Student: What chemical problem does a binder face on the Streptomyces killer toxin-like beta/gamma crystallin domain-containing protein, from Actinomycetes?

Tutor: It must match strands and loops where aromatic and aliphatic side chains lie among threonines, acids and exposed backbone. Covering nonpolar surface is favorable, but polar groups that lose their water need new partners.

Student: The target sequence is: MATMFTLAAITAATLVTTASPAAATASGCTAARDIGLVCGEVIGSGLHISTATVTRTRPGWPVSGNVCDYQGLITVYNSSGSQIYQQRSPKHSGCTFYIGWFDFNVNRYFPNNSKISLSFYEYGVHQGTVSFKITT

The starting design, a helical minibinder of 63 residues, is: MSRAERKEIAREKLRALQRKMRKLFKKENERGYLTKKEKEEFERNFKEFDEIFEKVKDLFKDQ

The two are predicted to dock like this:
Amino acid sequence: MATMFTLAAITAATLVTTASPAAATASGCTAARDIGLVCGEVIGSGLHISTATVTRTRPGWPVSGNVCDYQGLITVYNSSGSQIYQQRSPKHSGCTFYIGWFDFNVNRYFPNNSKISLSFYEYGVHQGTVSFKITT
Amino acid sequence: MSRAERKEIAREKLRALQRKMRKLFKKENERGYLTKKEKEEFERNFKEFDEIFEKVKDLFKDQ
């Protein structure tokens, strides 16, 4: 007997494909607590965030060019200011010359008007945070 | 040129240098070394970053 129309439920799944076809990128930088910059870059589409990168650069080589014992943090808050997502990078033991960073795989949707914050730490000390609004 | 325009131009330059340096570090981590040419490229990138940053550091503040 032919299967009656449980296939009609398939049409509900196709309704979720209204996302924008073009990828969106947001980026920004702030001065680090110590010399240099903390920069963030977010790649996504509409309310979907694919990846986020936090990058620290420390100018002043050779005296101040190292980035040591560092960790990145991504935190997302909903429009009411409640934390709804967080991921910590592994802590990087020791030093890298001039630049440290972490690439977060996010791959999720967030509510409209959420705020995504990317923070960078060295020796457990906050160096800077860049934030972006997640909107349609 | 406005402050906002100067900030955006500087941001684009500094981010491009960061991406170049990140690529070279990833390569070093994967291979265990950089060639002499690749080390020289990294050095050019961080020296250029130093120069730009000293000129524009006042343009960058917290969100």

How are its mutants compared?

Tutor: Each is made from the best design so far, the reference, and judged against it. Every structure, and every gain, loss or lack of change, is computed rather than measured.

Student: Rate the binder replacement glutamine 18 to tyrosine: helps, hurts, or neutral?

Tutor: It is predicted to hurt badly. Gln18, on the first helix, lies against target Cys39, Thr55, Thr57 and Ile99 and hydrogen-bonds to Thr57. The mutant has no reliable modelled pose, so it is only an inference that the ring is too bulky here.

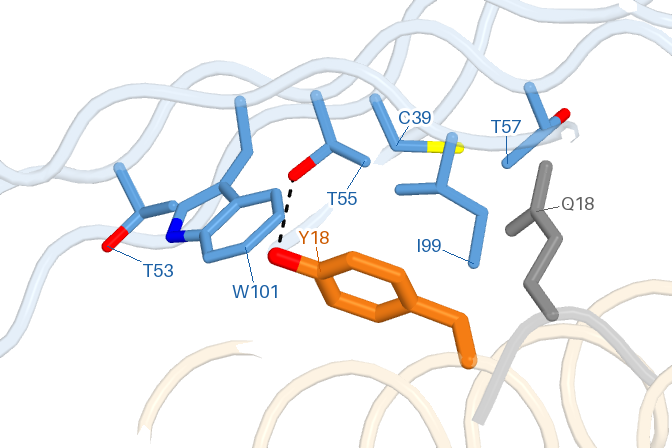
Glutamine 18 to tyrosine, with the old side chain gray, the new one orange, and target residues including Cys39, Thr55, Thr57 and Ile99 blue. Throughout, dashed lines are the polar contacts of just the one model drawn; the text follows the consensus of the predictions, so the two can differ.

Student: If the binder carried phenylalanine 49 to tyrosine, would its binding get stronger?

Tutor: No, it is expected to weaken. Phe49, on the second helix, rests against target Thr57, Pro59 and Tyr98. An added hydroxyl might be buried without a partner, though the mutant's placement is too uncertain to tell.

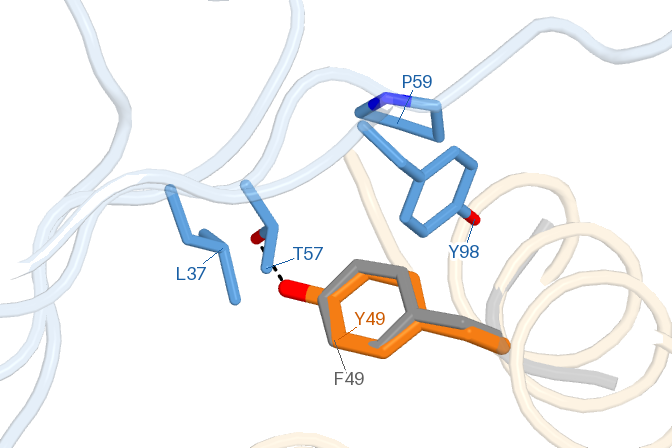
Phenylalanine 49 to tyrosine, beside target Leu37, Thr57, Pro59 and Tyr98.

Student: Had the replacement been arginine 22 to asparagine, would the binder hold on more firmly?

Tutor: No, far less firmly, by prediction. From the first helix, Arg22 forms a salt bridge with target Glu41, hydrogen-bonds to Thr55 and lies along Ile99 and Trp101. No dependable pose emerges for the mutant, but short, neutral asparagine presumably lacks both the reach and the charge.

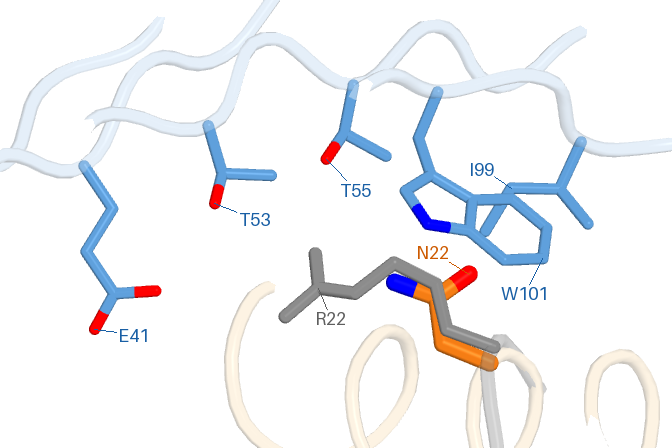
Arginine 22 to asparagine, overlaid on the reference pose, with target Glu41, Thr55, Ile99 and Trp101.

Student: How does glutamine 18 to threonine rate?

Tutor: It hurts predicted binding and leaves the pose uncertain. Threonine is polar too, but it may be too short to reproduce glutamine's hydrogen bond to target Thr57, and its branching suits a helix less well.

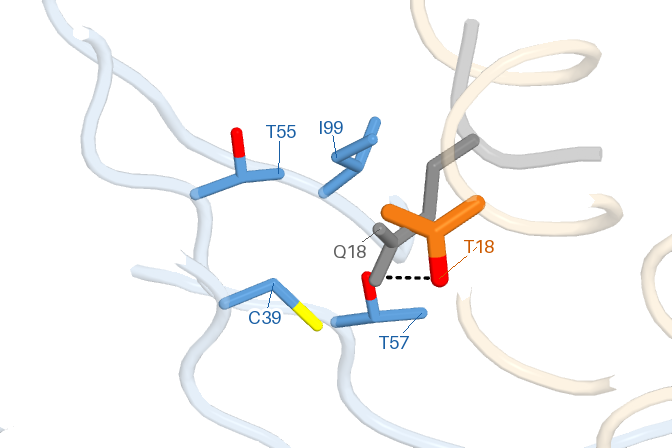
Glutamine 18 to threonine, among target Cys39, Thr55, Thr57 and Ile99.

Student: Would phenylalanine 53 to glutamine strengthen binding?

Tutor: No, computed binding weakens greatly. Phe53, on the second helix, covers target Gly36, Leu37 and Pro59. A flexible polar amide is probably a poor cover for that largely nonpolar patch, although the mutant cannot be placed with confidence.

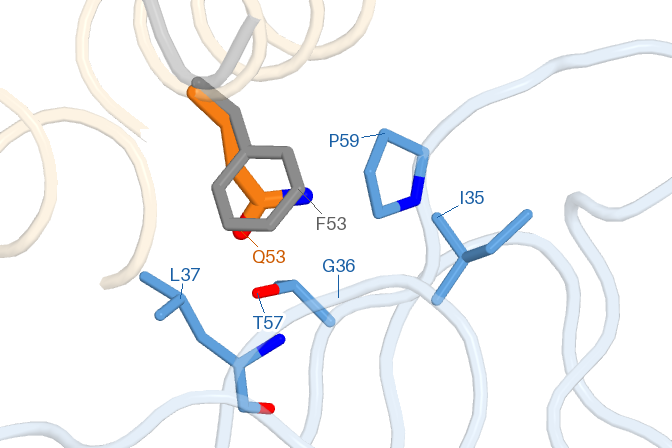
Phenylalanine 53 to glutamine, overlaid on the reference pose, with target Gly36, Leu37 and Pro59.

Student: With phenylalanine 25 to lysine, would the binder hold on more firmly?

Tutor: Yes, far more firmly in the prediction, and this mutant becomes the reference. Phe25, on the first helix, touches target Thr96, Phe97, Ile99 and Trp101, whereas lysine keeps only Trp101. Elsewhere, binder Arg11 gains hydrogen bonds to the backbone and side chain of target Ser27. Lysine may suit a partly exposed spot, with its chain against tryptophan and its charge in water, but the local contacts do not readily explain so large a gain.

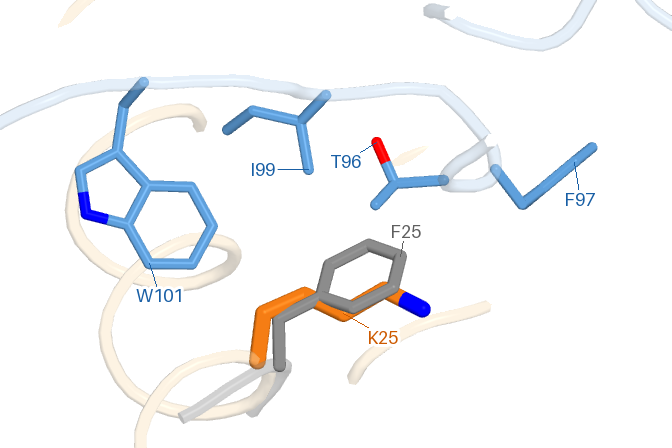
Phenylalanine 25 to lysine, beside target Thr96, Phe97, Ile99 and Trp101.

Student: Rate aspartate 50 to serine: helps, hurts, or neutral?

Tutor: It hurts predicted binding severely. Asp50, on the second helix, nestles against target Pro59, Gly60, Trp61 and Tyr98, hydrogen-bonding to Tyr98 and to the backbone of Gly60 and Trp61. Serine retains only the Pro59 contact. Binder Met21 also leaves target Tyr98 and Ile99, and new packing by binder Lys25 and Phe46 apparently cannot compensate.

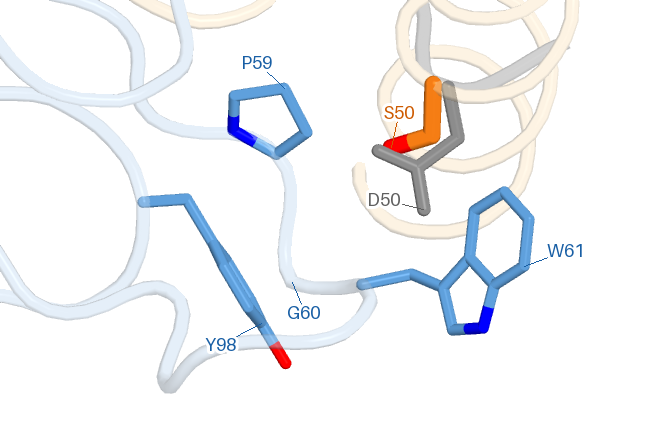
Aspartate 50 to serine, with target Pro59, Gly60, Trp61 and Tyr98.

Student: If the binder carried phenylalanine 49 to threonine, would binding get stronger?

Tutor: No, it is predicted to weaken sharply, with no trustworthy pose. Threonine probably cannot fill the ring's space between target Thr57, Pro59 and Tyr98. Since tyrosine also loses, both size and nonpolar character seem to matter.

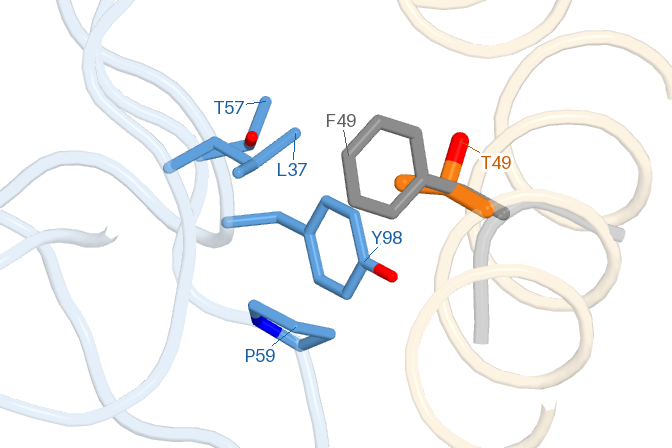
Phenylalanine 49 to threonine, overlaid on the reference pose, with target Leu37, Thr57, Pro59 and Tyr98.

Student: Would phenylalanine 53 to tyrosine give a firmer hold?

Tutor: Yes, the modelled hold is firmer, and Tyr53 joins Lys25 in the reference. The ring still covers target Gly36, Leu37 and Pro59, while the residue now reaches Ile35 and hydrogen-bonds to the Gly36 backbone. That plausibly outweighs binder Arg11 losing its bond to the backbone of target Ser27.

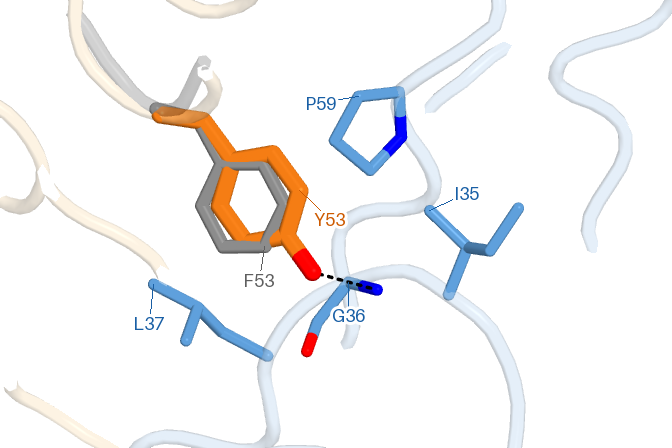
Phenylalanine 53 to tyrosine, against target Ile35, Gly36, Leu37 and Pro59.

Student: Does glutamine 18 to isoleucine help, hurt, or do neither?

Tutor: It hurts, by prediction. Isoleucine keeps the contacts with target Cys39, Thr55 and Thr57 but cannot make the hydrogen bond to Thr57. Binder Met21 and Arg22 also lose touch with target Ile99. Taken with tyrosine and threonine, this suggests that the site prefers a slender side chain with a polar tip at glutamine's reach.

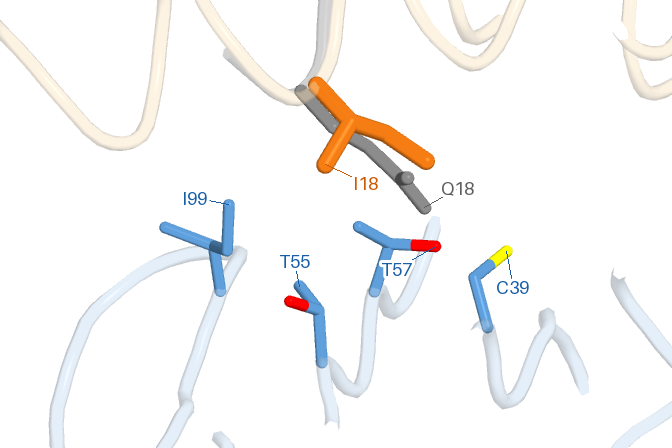
Glutamine 18 to isoleucine, among target Cys39, Thr55, Thr57 and Ile99.

Student: Would binding get stronger with aspartate 50 to leucine?

Tutor: No, it is expected to become much weaker. Leucine resembles aspartate in shape, yet it touches only target Pro59, and the hydrogen bonds to Gly60, Trp61 and Tyr98 vanish. Binder Met21 again loses its packing. As serine fares similarly, the likely need is a carboxylate accepting bonds from the target loop's backbone.

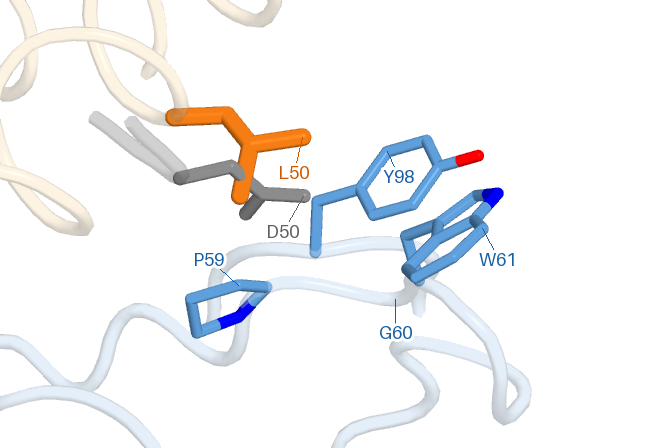
Aspartate 50 to leucine, with target Pro59, Gly60, Trp61 and Tyr98.

Student: Had the replacement been phenylalanine 60 to serine, would the binder hold on more firmly?

Tutor: No, less firmly, as computed. Phe60, late in the second helix, sits on target Cys29, Ala31 and Leu37, while serine makes no lasting contact and presumably leaves that nonpolar patch exposed. Losses elsewhere include the salt bridge from binder Arg15 to target Glu41.

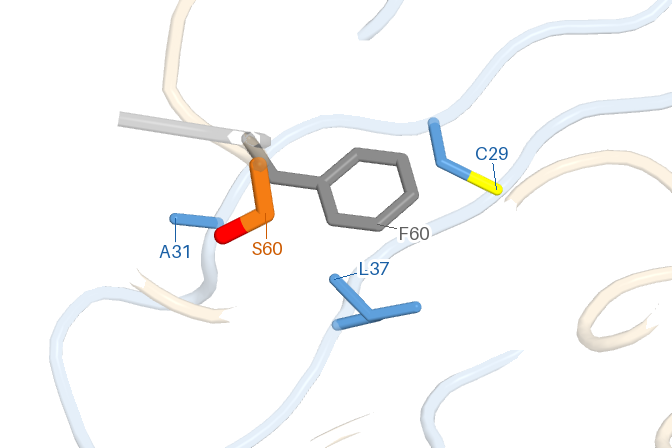
Phenylalanine 60 to serine, near target Cys29, Ala31 and Leu37.

Student: Rate arginine 11 to glutamine: helps, hurts, or neutral?

Tutor: It is predicted to help, so the reference now carries Gln11, Lys25 and Tyr53. On the first helix, glutamine preserves arginine's contacts with target Gly28 and Cys29 and adds a hydrogen bond to the Cys29 backbone. An amide pairs well with exposed strand backbone, which may explain the gain even though binder Arg15 loses its salt bridge to target Glu41.

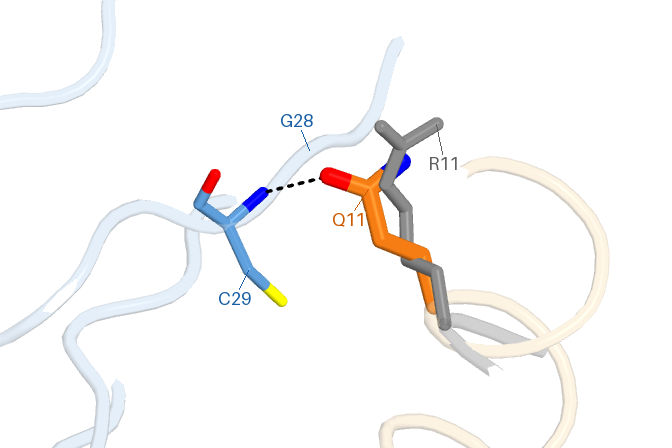
Arginine 11 to glutamine, beside target Gly28 and Cys29.

Student: If the binder carried phenylalanine 46 to valine, would its binding get stronger?

Tutor: No, predicted binding stays about the same, and the reference stands. This second-helix position loses target Phe97 but still touches Tyr98 and bonds to it through the binder's own backbone, which needs no ring. Binder Asp50 loses its own backbone bond to that tyrosine at little apparent cost.

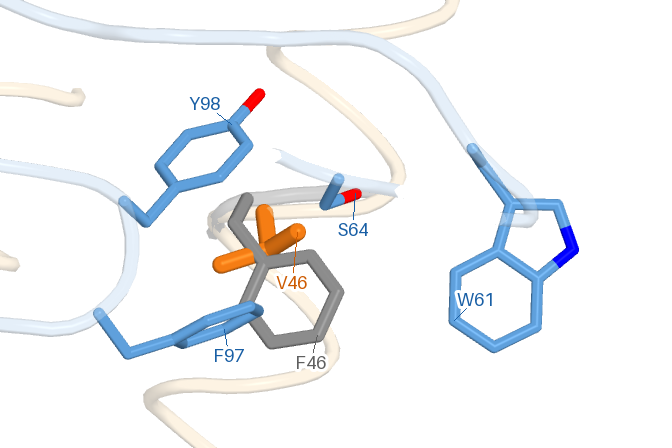
Phenylalanine 46 to valine, with target Trp61, Ser64, Phe97 and Tyr98.

Student: Would changing tyrosine 53 to phenylalanine again make the hold firmer?

Tutor: No, it is modelled as about equally firm, so Tyr53 stays. The contact with target Ile35 and the bond to Gly36 disappear, while binder Leu14 meets target Leu37 and binder Arg15 regains target Glu41. Those gains may offset the loss, so the hydroxyl's earlier advantage seems to depend on context.

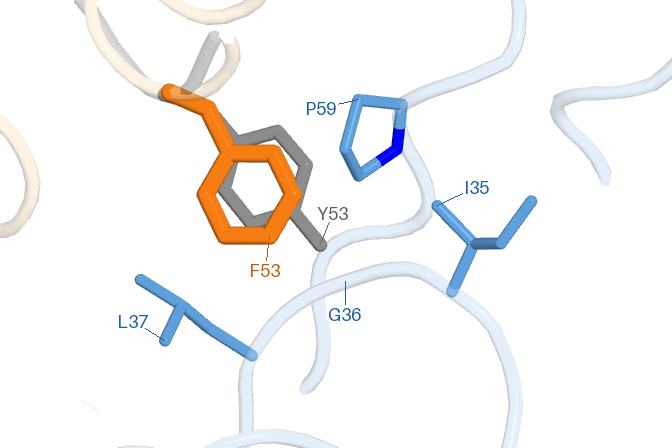
Tyrosine 53 to phenylalanine, against target Ile35, Gly36, Leu37 and Pro59.

Student: How does phenylalanine 46 to alanine rate?

Tutor: Neutral in the prediction, and it is not carried forward. Alanine gives up target Phe97, touches Trp61 and Tyr98, and keeps the backbone bond to Tyr98. Among other shifts, binder Glu43 also reaches target Trp61. As with valine, the ring looks dispensable.

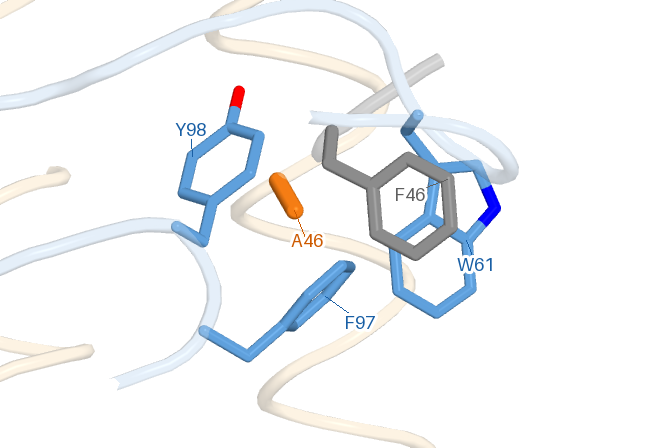
Phenylalanine 46 to alanine, with target Trp61, Phe97 and Tyr98.

Student: Would lysine 26 to isoleucine strengthen binding?

Tutor: No, computed binding is about unchanged, and Lys26 remains. Either side chain reaches from the first helix to target Trp101, but isoleucine forfeits the salt bridge with Asp103. That bridge may be worth little, or the restored one between binder Arg15 and target Glu41 may compensate.

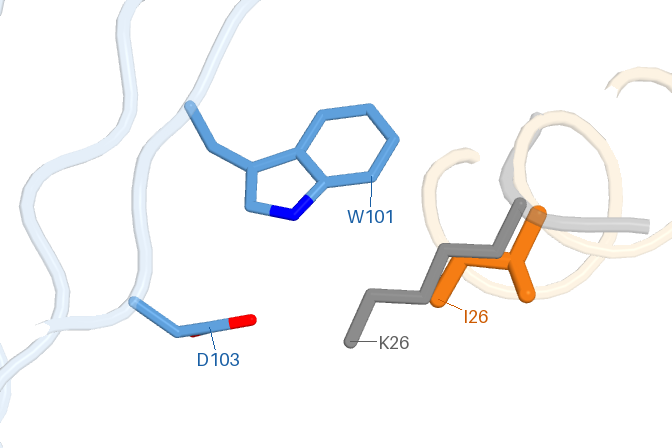
Lysine 26 to isoleucine, beside target Trp101 and Asp103.

Student: Which design ranks best overall?

Tutor: The one combining arginine 11 to glutamine, phenylalanine 25 to lysine and phenylalanine 53 to tyrosine. Its predicted binding is far better than the starting design's, and its interface is modelled with confidence.

Its sequence is: MSRAERKEIAQEKLRALQRKMRKLKKKENERGYLTKKEKEEFERNFKEFDEIYEKVKDLFKDQ

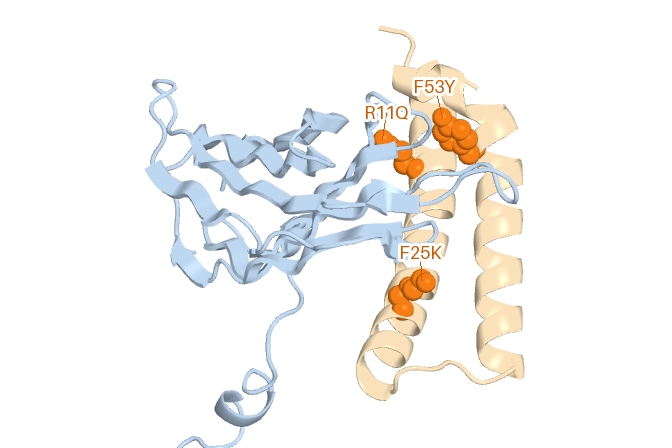
The whole final complex, with the target pale blue, the binder pale orange, and binder Gln11, Lys25 and Tyr53 as orange spheres.

Student: So what does this target want from a binder?

Tutor: On the second helix, the predictions favor rings over the nonpolar patches: Phe49 against target Pro59 and Tyr98, tyrosine or phenylalanine at binder position 53 over target Gly36 and Leu37, and binder Phe60 by target Cys29 and Ala31. Among these rings, binder Asp50 supplies a carboxylate for the backbone of target Gly60 and Trp61.

On the first helix, they favor long side chains with polar tips: Gln11 for the target's Cys29 backbone, Gln18 for its Thr57, Arg22 for its Thr55 and Trp101, and lysine over phenylalanine at position 25, beside that same tryptophan. Binder position 46 tolerates smaller nonpolar residues, and position 26 tolerates isoleucine.

They disfavor trading the rings at binder positions 49, 53 or 60 for smaller polar groups, adding a hydroxyl to Phe49, shortening Arg22 to asparagine, or giving up the hydrogen bonds of Gln18 and Asp50.